Design review of a minibinder against a putative esterase from Dietzia timorensis

The target was a putative esterase from Dietzia timorensis, possibly a single domain of the full protein.

Target sequence: MDDRVRQEFLEMTKNTENLGSTLGFEYVEAGPDSVVIDVPVTAKLHQPVGIVHGGVYAAIAEEVASVAGQTWLGDRGNVVGVNNNTDFLRSVSEGTLRAVGTPIHRGRSQQLWRVEISDASGRVLATSQVRLANLTPKA

Starting binder sequence: MTSAELARLARKLMRQIREARREYNRIRASGDDSDGAQERLAELALNMQGAWYALQGAATQLERNRRRRERRRRQ

Folding the sequences together gives this model.
């Protein structure tokens, strides 16, 4: 049963090109209270001198928060991004990035998520706050 | 959520994405560039985005549940 759903999801992902698959986001855990992804560092993620481009961290944070916020919101509406504030703390050129999203605030109209991105040793490379708006359907 | 509930949700979300994509593509192919058509396209895009994020969540939870079941069987 779940193998069939898994295969159908993978096929749909293949037919829907998106930034997450392009940058190599690998989901580890996803729930209403936490999302974790791994992102293997490849040359595609580098800025020209060979360290991970700062924009990659912001893209990771946006994805993590959007999935987490939508999972929490469920069928009550749709999330959209409003603001992404990402602070870059350390650089790396290789390895795997791990991003962990946890909630700061989840309200009727808005959500705020913290995303921390670390290397394999647990050293924090970037930290973000991502604000989402909850758009509810009209009756 | 149970694995059965997550699988049902994932199938529902995939159907919703396919249906919204078909209508989106139909409007685009029609050449209708009225304000009403643009508003409908934006609504469909928003709904597809929400469904995609929810589907990613459900699919990841399903995979985690499968891996936990497999680890228990190996003990």
């Amino acid at each position: 049963m779940d193998d069939r759903v898994r295969q159908e999801f993978l096929e749909m992902t293949k037919n829907t090109e998106n930034l997450g698959s392009t940058l190599g986001f690998e989901y580890v855990e996803a729930g209403p209270d936490s999302v974790v992804i791994d992102v293997p560092v490849t040359a595609k993620l580098h800025q020209p001198v060979g360290i991970v481009h700062g924009g990659v961290y912001a893209a990771i944070a946006e994805e993590v928060a959007s999935v987490a916020g939508q999972t929490w919101l469920g069928d009550r509406g749709n999330v959209v991004g409003v603001n992404n504030n990402t602070d870059f703390l350390r650089s790396v050129s290789e390895g795997t990035l791990r991003a962990v999203g946890t909630p700061i605030h989840r309200g009727r109209s808005q959500q705020l998520w913290r995303v921390e991105i670390s290397d394999a040793s647990g050293r924090v490379l970037a930290t973000s706050q991502v604000r989402l708006a909850n758009l509810t359907p009209k009756a | 959520m149970t694995s059965a509930e997550l699988a049902r949700l994932a199938r529902k979300l995939m159907r919703q994405i396919r249906e919204a994509r078909r209508e989106y593509n139909r409007i685009r192919a029609s050449g209708d560039d009225s304000d009403g058509a643009q508003e409908r396209l934006a609504e469909l895009a928003l709904n597809m985005q929400g469904a995609w994020y929810a589907l990613q969540g459900a699919a990841t939870q399903l995979e985690r549940n499968r891996r936990r079941r497999e680890r228990r069987r190996r003990q």

The site spanned the target's N-terminal helix (Val5, Phe9, Met12), a second helix (Ser66, Val67, Gln70), and strand residues around Tyr27 and Asn78. The 75-residue binder lay against it with two helices, the first meeting the target's N-terminal helix and the second crossing the rest of the site. All structures and binding effects described here were model predictions, and experiments might show otherwise. Each mutant was made from the running best, initially the starting design, and compared with it. Substitutions always refer to the binder.

Mutant 1. With tyrosine in place of Arg18 and glutamate in place of Gln56, the binder was predicted to underperform the running best. Tyr18 still lay against the target's Met12 but lacked the arginine's salt bridge to Glu8. Glu56 kept the contacts with the target's Tyr27 and Val67 and added Phe9, but brought a negative charge near the target's Glu63. Either electrostatic change could have been responsible.

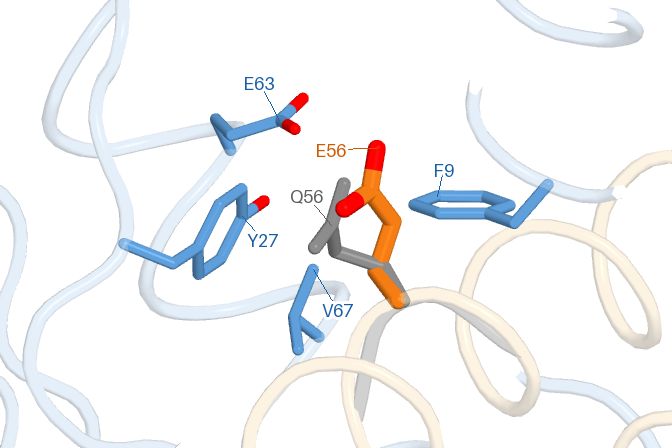
Glutamate in place of Gln56 beside Phe9, Tyr27, Glu63 and Val67, with the old side chain gray, the new one orange and target residues blue. These views use one predicted model apiece and draw its polar contacts as dashes; the description keeps to bonds found in a majority of the models.

Mutant 2. Aspartate in place of the binder's own Glu63 brought no appreciable change in predicted binding. Both acids only grazed the target's Arg6, so shortening the side chain probably had little to disturb.

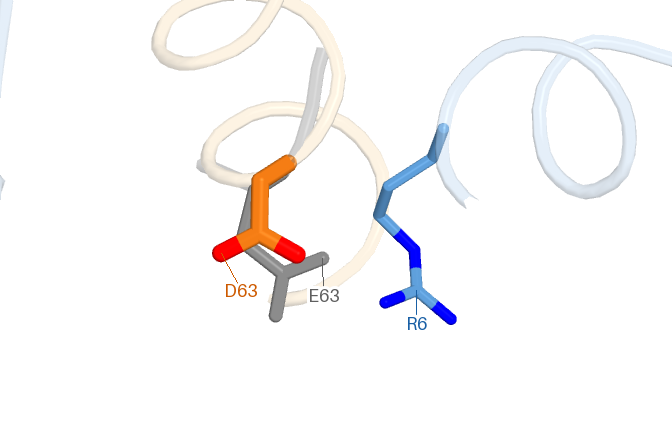
Aspartate in place of binder Glu63, with the target's Arg6.

Mutant 3. For arginine in place of Thr60, predicted affinity fell sharply. Threonine had fitted against the target's Tyr27, Glu29 and Ala30; arginine lost Glu29 and reached Phe9. Binder Gln56 and Gln61 picked up contacts with the target's Phe9 and Gly31, respectively, but Gln61 lost its hydrogen bond to the Ala30 backbone. A long, charged side chain seemed a poor fit so close to the strand.

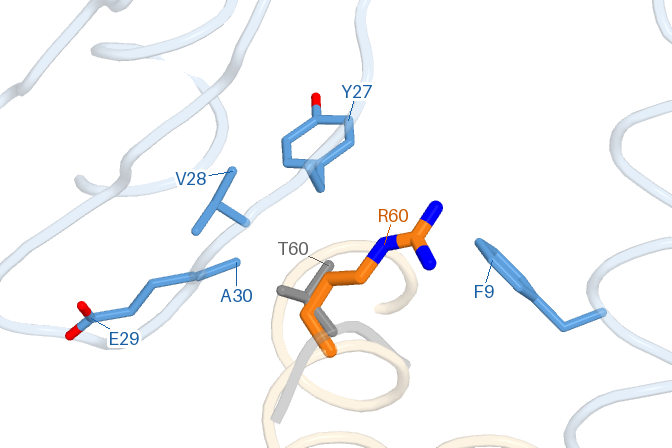
Arginine in place of Thr60, with the target's Phe9, Tyr27, Glu29 and Ala30.

Mutant 4. In the model, lysine in place of Met14 left the binder far less sticky toward the target. Methionine had nestled among the target's Glu8, Phe9 and Met12. The mutant could not be placed reliably, so its contacts were unknown. A plausible cause was the cost of burying a charge against the greasy Phe9 and Met12, even with Glu8 nearby.

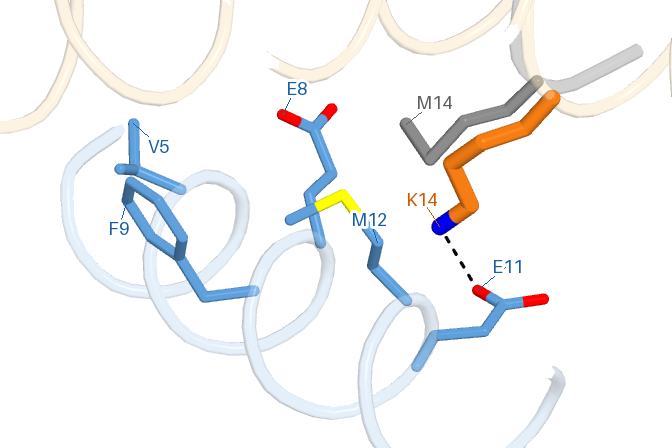
Lysine in place of Met14, with the target's Glu8, Phe9 and Met12.

Mutant 5. On this prediction, serine in place of Leu62 made binding weaker. Leucine had only brushed the target's Val5, and serine touched Met1 instead. Elsewhere, binder Gln61 lost its hydrogen bond to the target's Ala30 backbone, and binder Arg69 its salt bridge to Asp2. The effect may have been indirect, since serine supports a helix less well than leucine.

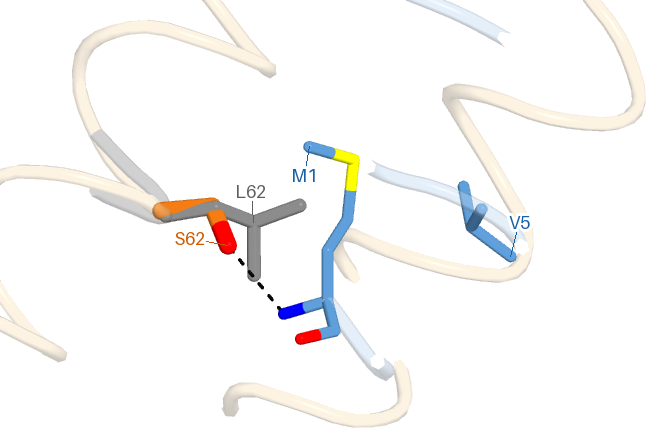
Serine in place of Leu62, with the target's Met1 and Val5.

Mutant 6. With tryptophan in place of Ala54 and methionine in place of Ala59, the binder was predicted to outbind the running best. Ala54 had hardly reached the target's Gln70, whereas tryptophan rested on the loop at Gly74 and Asp75. Ala59 had met only the target's Phe9, while methionine also covered Val5 and Arg6. Both larger side chains plausibly buried more surface, though their separate contributions were untested. This mutant became the running best.

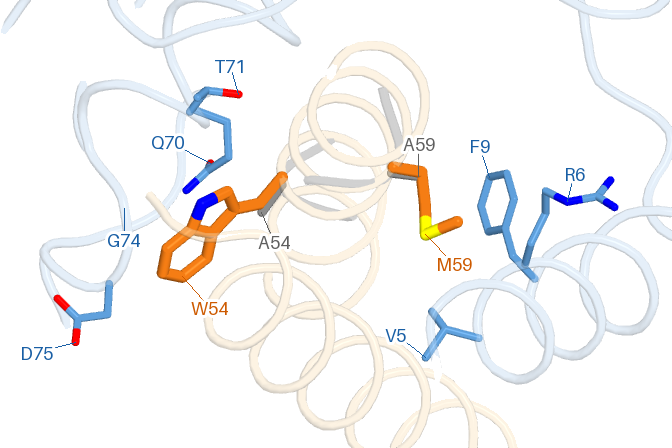
Methionine in place of Ala59 and tryptophan in place of Ala54, with the target's Val5, Arg6, Phe9, Gln70, Gly74 and Asp75.

Mutant 7. Glutamine in place of Glu39, together with methionine in place of Gly50, was a predicted regression from the running best. Position 39 had no lasting contact with the target in either form. Methionine pressed against the target's Gln70 and Asn78, which glycine had scarcely met. The added contact did not explain the decline; crowding of these polar residues was possible, as was an effect of removing the charge at 39.

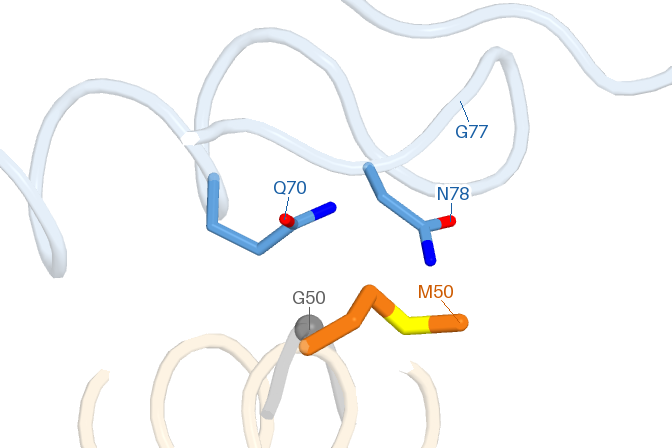
Methionine in place of Gly50, with the target's Gln70, Gly77 and Asn78.

Mutant 8. For alanine in place of Gly57, predicted affinity rose. Glycine had made only glancing contact with the target's Ala30, Val67 and Thr71, while alanine settled against Ala30 and Thr71. Binder Trp54 also gained Thr71, although binder Gln56 lost its packing on Val67 and Gln61 its packing on Ala30. The methyl group probably filled a small gap and steadied the helix. This mutant became the running best, carrying Trp54, Ala57 and Met59 forward.

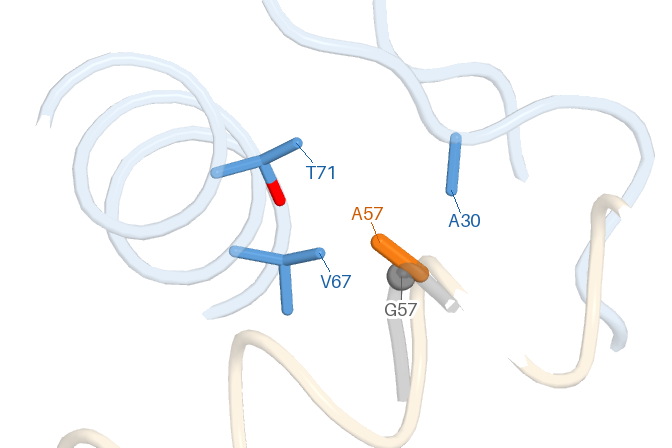
Alanine in place of Gly57, with the target's Ala30, Val67 and Thr71.

Mutant 9. Leucine in place of Tyr53 and isoleucine in place of Gln56 left the modelled binder about as sticky as before. Leucine retained the tyrosine's contacts with the target's Ser66, Val67 and Gln70 but fell short of Val79. Isoleucine kept the target's Tyr27 and added Val67. The two substitutions might have offset each other, or each might have mattered little.

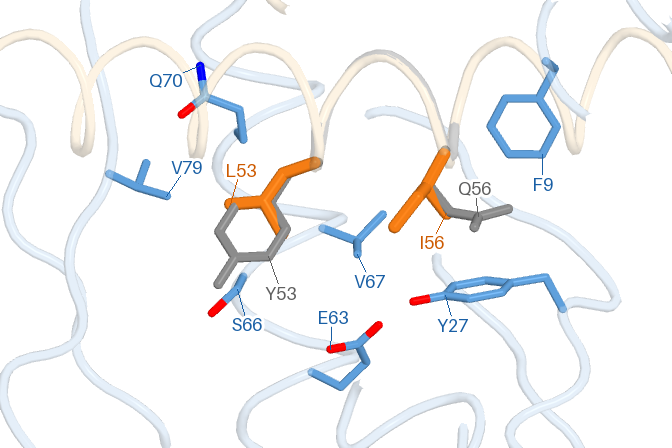
Leucine in place of Tyr53 and isoleucine in place of Gln56, with the target's Tyr27, Ser66, Val67, Gln70 and Val79.

Mutant 10. On this prediction, asparagine in place of Arg66 made binding no different to speak of. It removed a positive charge from beside the target's Arg6, which asparagine only skimmed, but binder Met59 lost its contact with that same residue. Any relief of repulsion was apparently small or cancelled out.

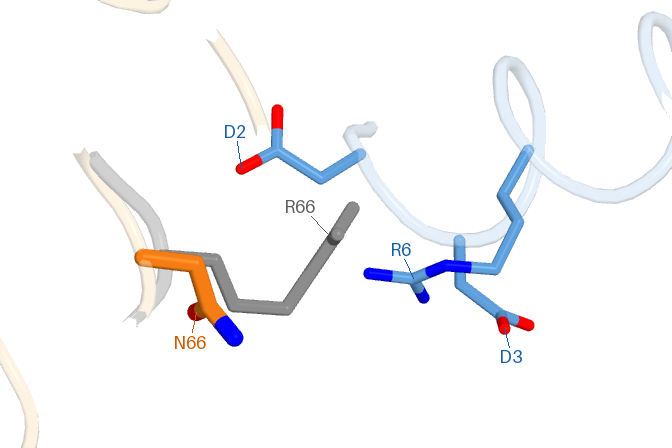
Asparagine in place of Arg66, with the target's Asp2, Asp3 and Arg6.

Mutant 11. With leucine alone in place of Tyr53, the binder was predicted to roughly match the running best. Leucine again held the target's Ser66, Val67 and Gln70 and gave up Val79. This suggested that neither the aromatic ring nor the Val79 contact was essential, and that Ile56 had contributed little in mutant 9.

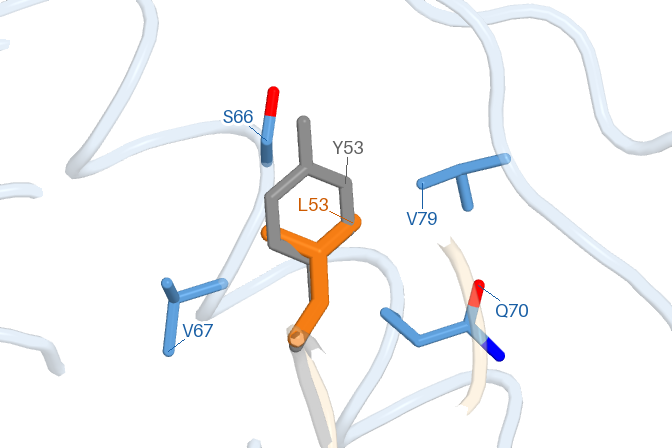
Leucine in place of Tyr53, with the target's Ser66, Val67, Gln70 and Val79.

Mutant 12. Glutamine in place of Ala10, combined with lysine in place of Tyr53, was a large predicted regression. Glutamine made fuller contact with the target's Val5 than alanine had. Lysine touched the same target residues as leucine, so losing Val79 was an unlikely explanation; a charge beside Val67 was more plausible, though Gln10 could not be excluded. Binder Arg18 also lost its contact with the target's Met12, Gln49 its hydrogen bond to the Val79 backbone, and Arg69 its salt bridge to Asp2.

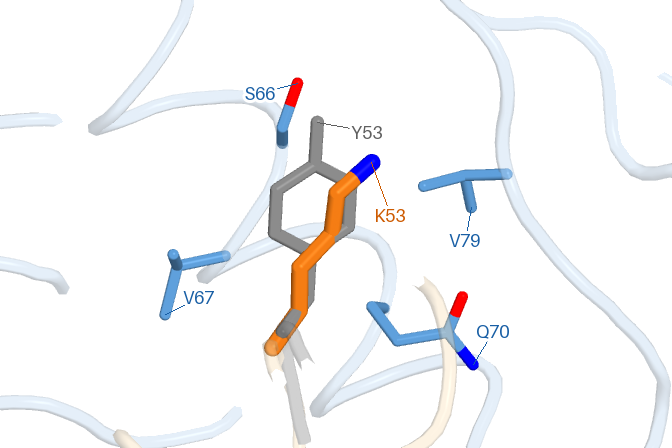
Lysine in place of Tyr53, with the target's Ser66, Val67, Gln70 and Val79.

Mutant 13. For isoleucine in place of both Leu46 and Asn47, predicted affinity stayed about level. Ile46 kept the leucine's contacts with the target's Asn78 and Leu135 and added Val80. Ile47 could not make the asparagine's hydrogen bond to Asn78 and only brushed that residue. The pair traded a polar interaction for nonpolar contact, to no evident benefit.

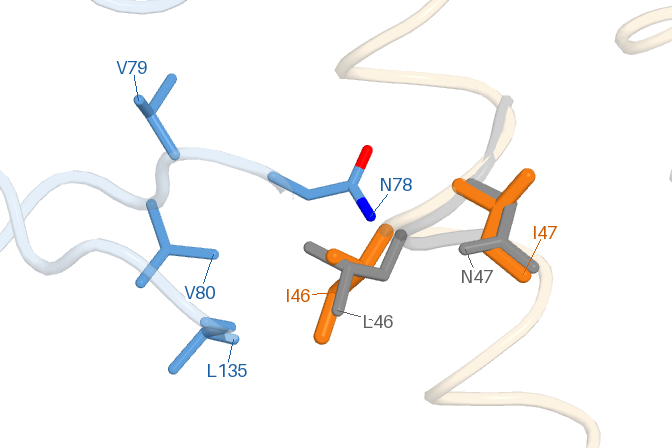
Isoleucine in place of Leu46 and Asn47, with the target's Asn78, Val79, Val80 and Leu135.

Mutant 14. In the model, isoleucine in place of Leu46 alone made the binder neither clearly more nor less sticky. The added contact with the target's Val80 recurred alongside Asn78 and Leu135. That patch seemed to accept either branched hydrophobic side chain.

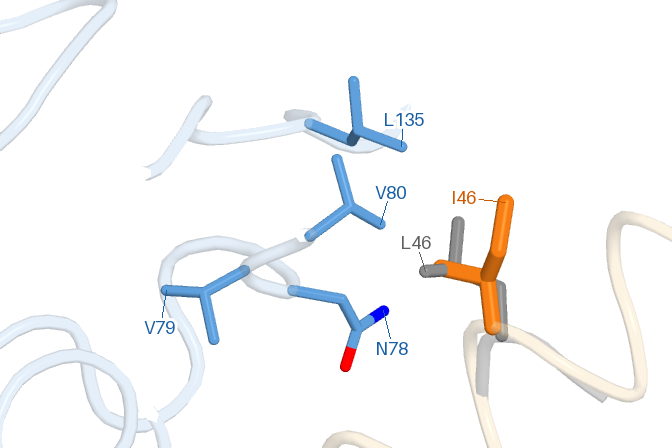
Isoleucine in place of Leu46, with the target's Asn78, Val79, Val80 and Leu135.

Mutant 15. On this prediction, isoleucine in place of Asn47 alone left binding essentially unchanged. The hydrogen bond to the target's Asn78 disappeared again, and binder Arg18 slipped off the target's Met12. The bond was probably worth little, as is common where water can satisfy the same polar groups.

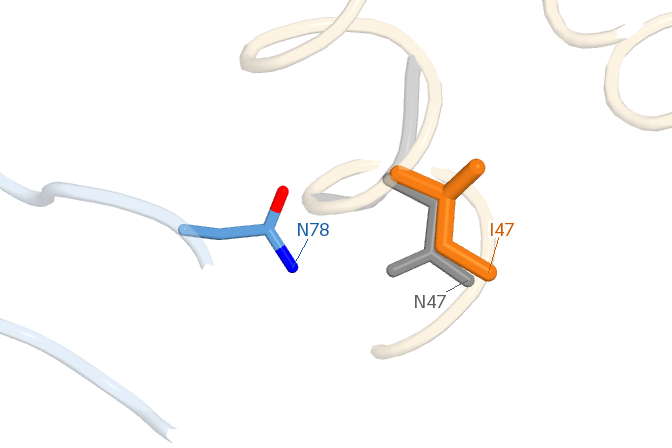
Isoleucine in place of Asn47, with the target's Asn78.

Mutant 16. With phenylalanine in place of Tyr53, the binder was predicted to perform much like the running best. The ring preserved the contacts with the target's Ser66, Val67, Gln70 and Val79. As with leucine, the hydroxyl appeared dispensable, consistent with a position that relied on nonpolar packing.

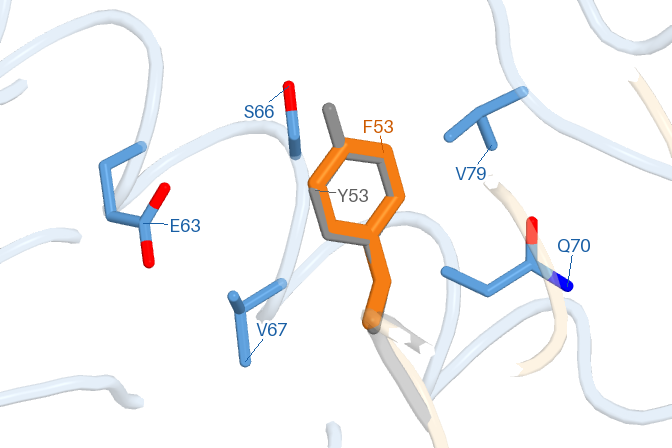
Phenylalanine in place of Tyr53, with the target's Ser66, Val67, Gln70 and Val79.

Mutant 17. Aspartate in place of Thr60, paired with methionine in place of Arg66, was a steep predicted regression. Aspartate gained a hydrogen bond to the target's Ala30 backbone but lost Tyr27, and it held a negative charge against Glu29. Methionine removed the like charge near the target's Arg6 and touched Asp2. Because asparagine had been tolerated at 66 and arginine had fared badly at 60, Asp60 was the likelier cause, although it was not tested alone.

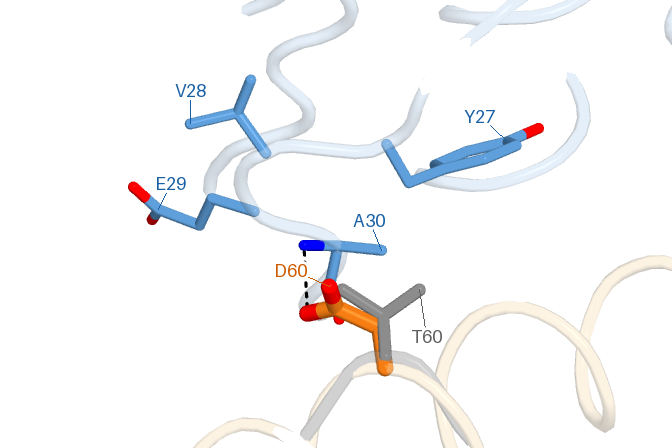
Aspartate in place of Thr60, with the target's Tyr27, Val28, Glu29 and Ala30.

The overall best was mutant 8, with tryptophan in place of Ala54, alanine in place of Gly57 and methionine in place of Ala59. It was predicted to bind far better than the starting design, and its interface was modelled with confidence.

Final binder sequence: MTSAELARLARKLMRQIREARREYNRIRASGDDSDGAQERLAELALNMQGAWYWLQAAMTQLERNRRRRERRRRQ

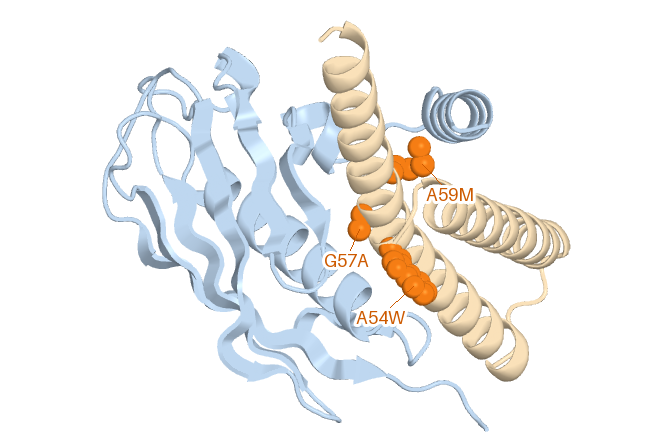
The final complex, with the target pale blue, the binder pale orange and the side chains that differ from the start as orange spheres.

The predictions favored nonpolar cover for the target's N-terminal helix, supplied by binder Met14 on Phe9 and Met12, and by Met59 on Val5, Arg6 and Phe9. Binder Trp52 and Leu55 also lay on this helix but were never varied. Across the site, the models favored the small Ala57 against the target's Ala30 and Thr71, and the bulky Trp54 against Thr71, Gly74 and Asp75, although Trp54 and Met59 were only assessed together. Binder position 60 did best as the compact, uncharged threonine beside the target's Tyr27 and Glu29. Position 53 accepted tyrosine, phenylalanine or leucine over the target's Val67, and position 46 accepted leucine or isoleucine by Leu135.

Around these contacts, the best design kept salt bridges from binder Arg18, Arg64 and Arg69 to the target's Glu8, Glu29 and Asp2, respectively, and a hydrogen bond from binder Gln49 to the Val79 backbone. Binder positions 47, 63 and 66 tolerated the substitutions tried there singly.

The predictions argued most strongly against charge at closely packed binder positions: lysine at 14 and arginine at 60 on their own, and, less certainly, lysine at 53 and aspartate at 60 within paired substitutions. Serine at 62 was also disfavored, as were Tyr18 with Glu56 and Gln39 with Met50. Added contact alone did not ensure a gain; the models favored uncharged side chains sized to the space the target left open.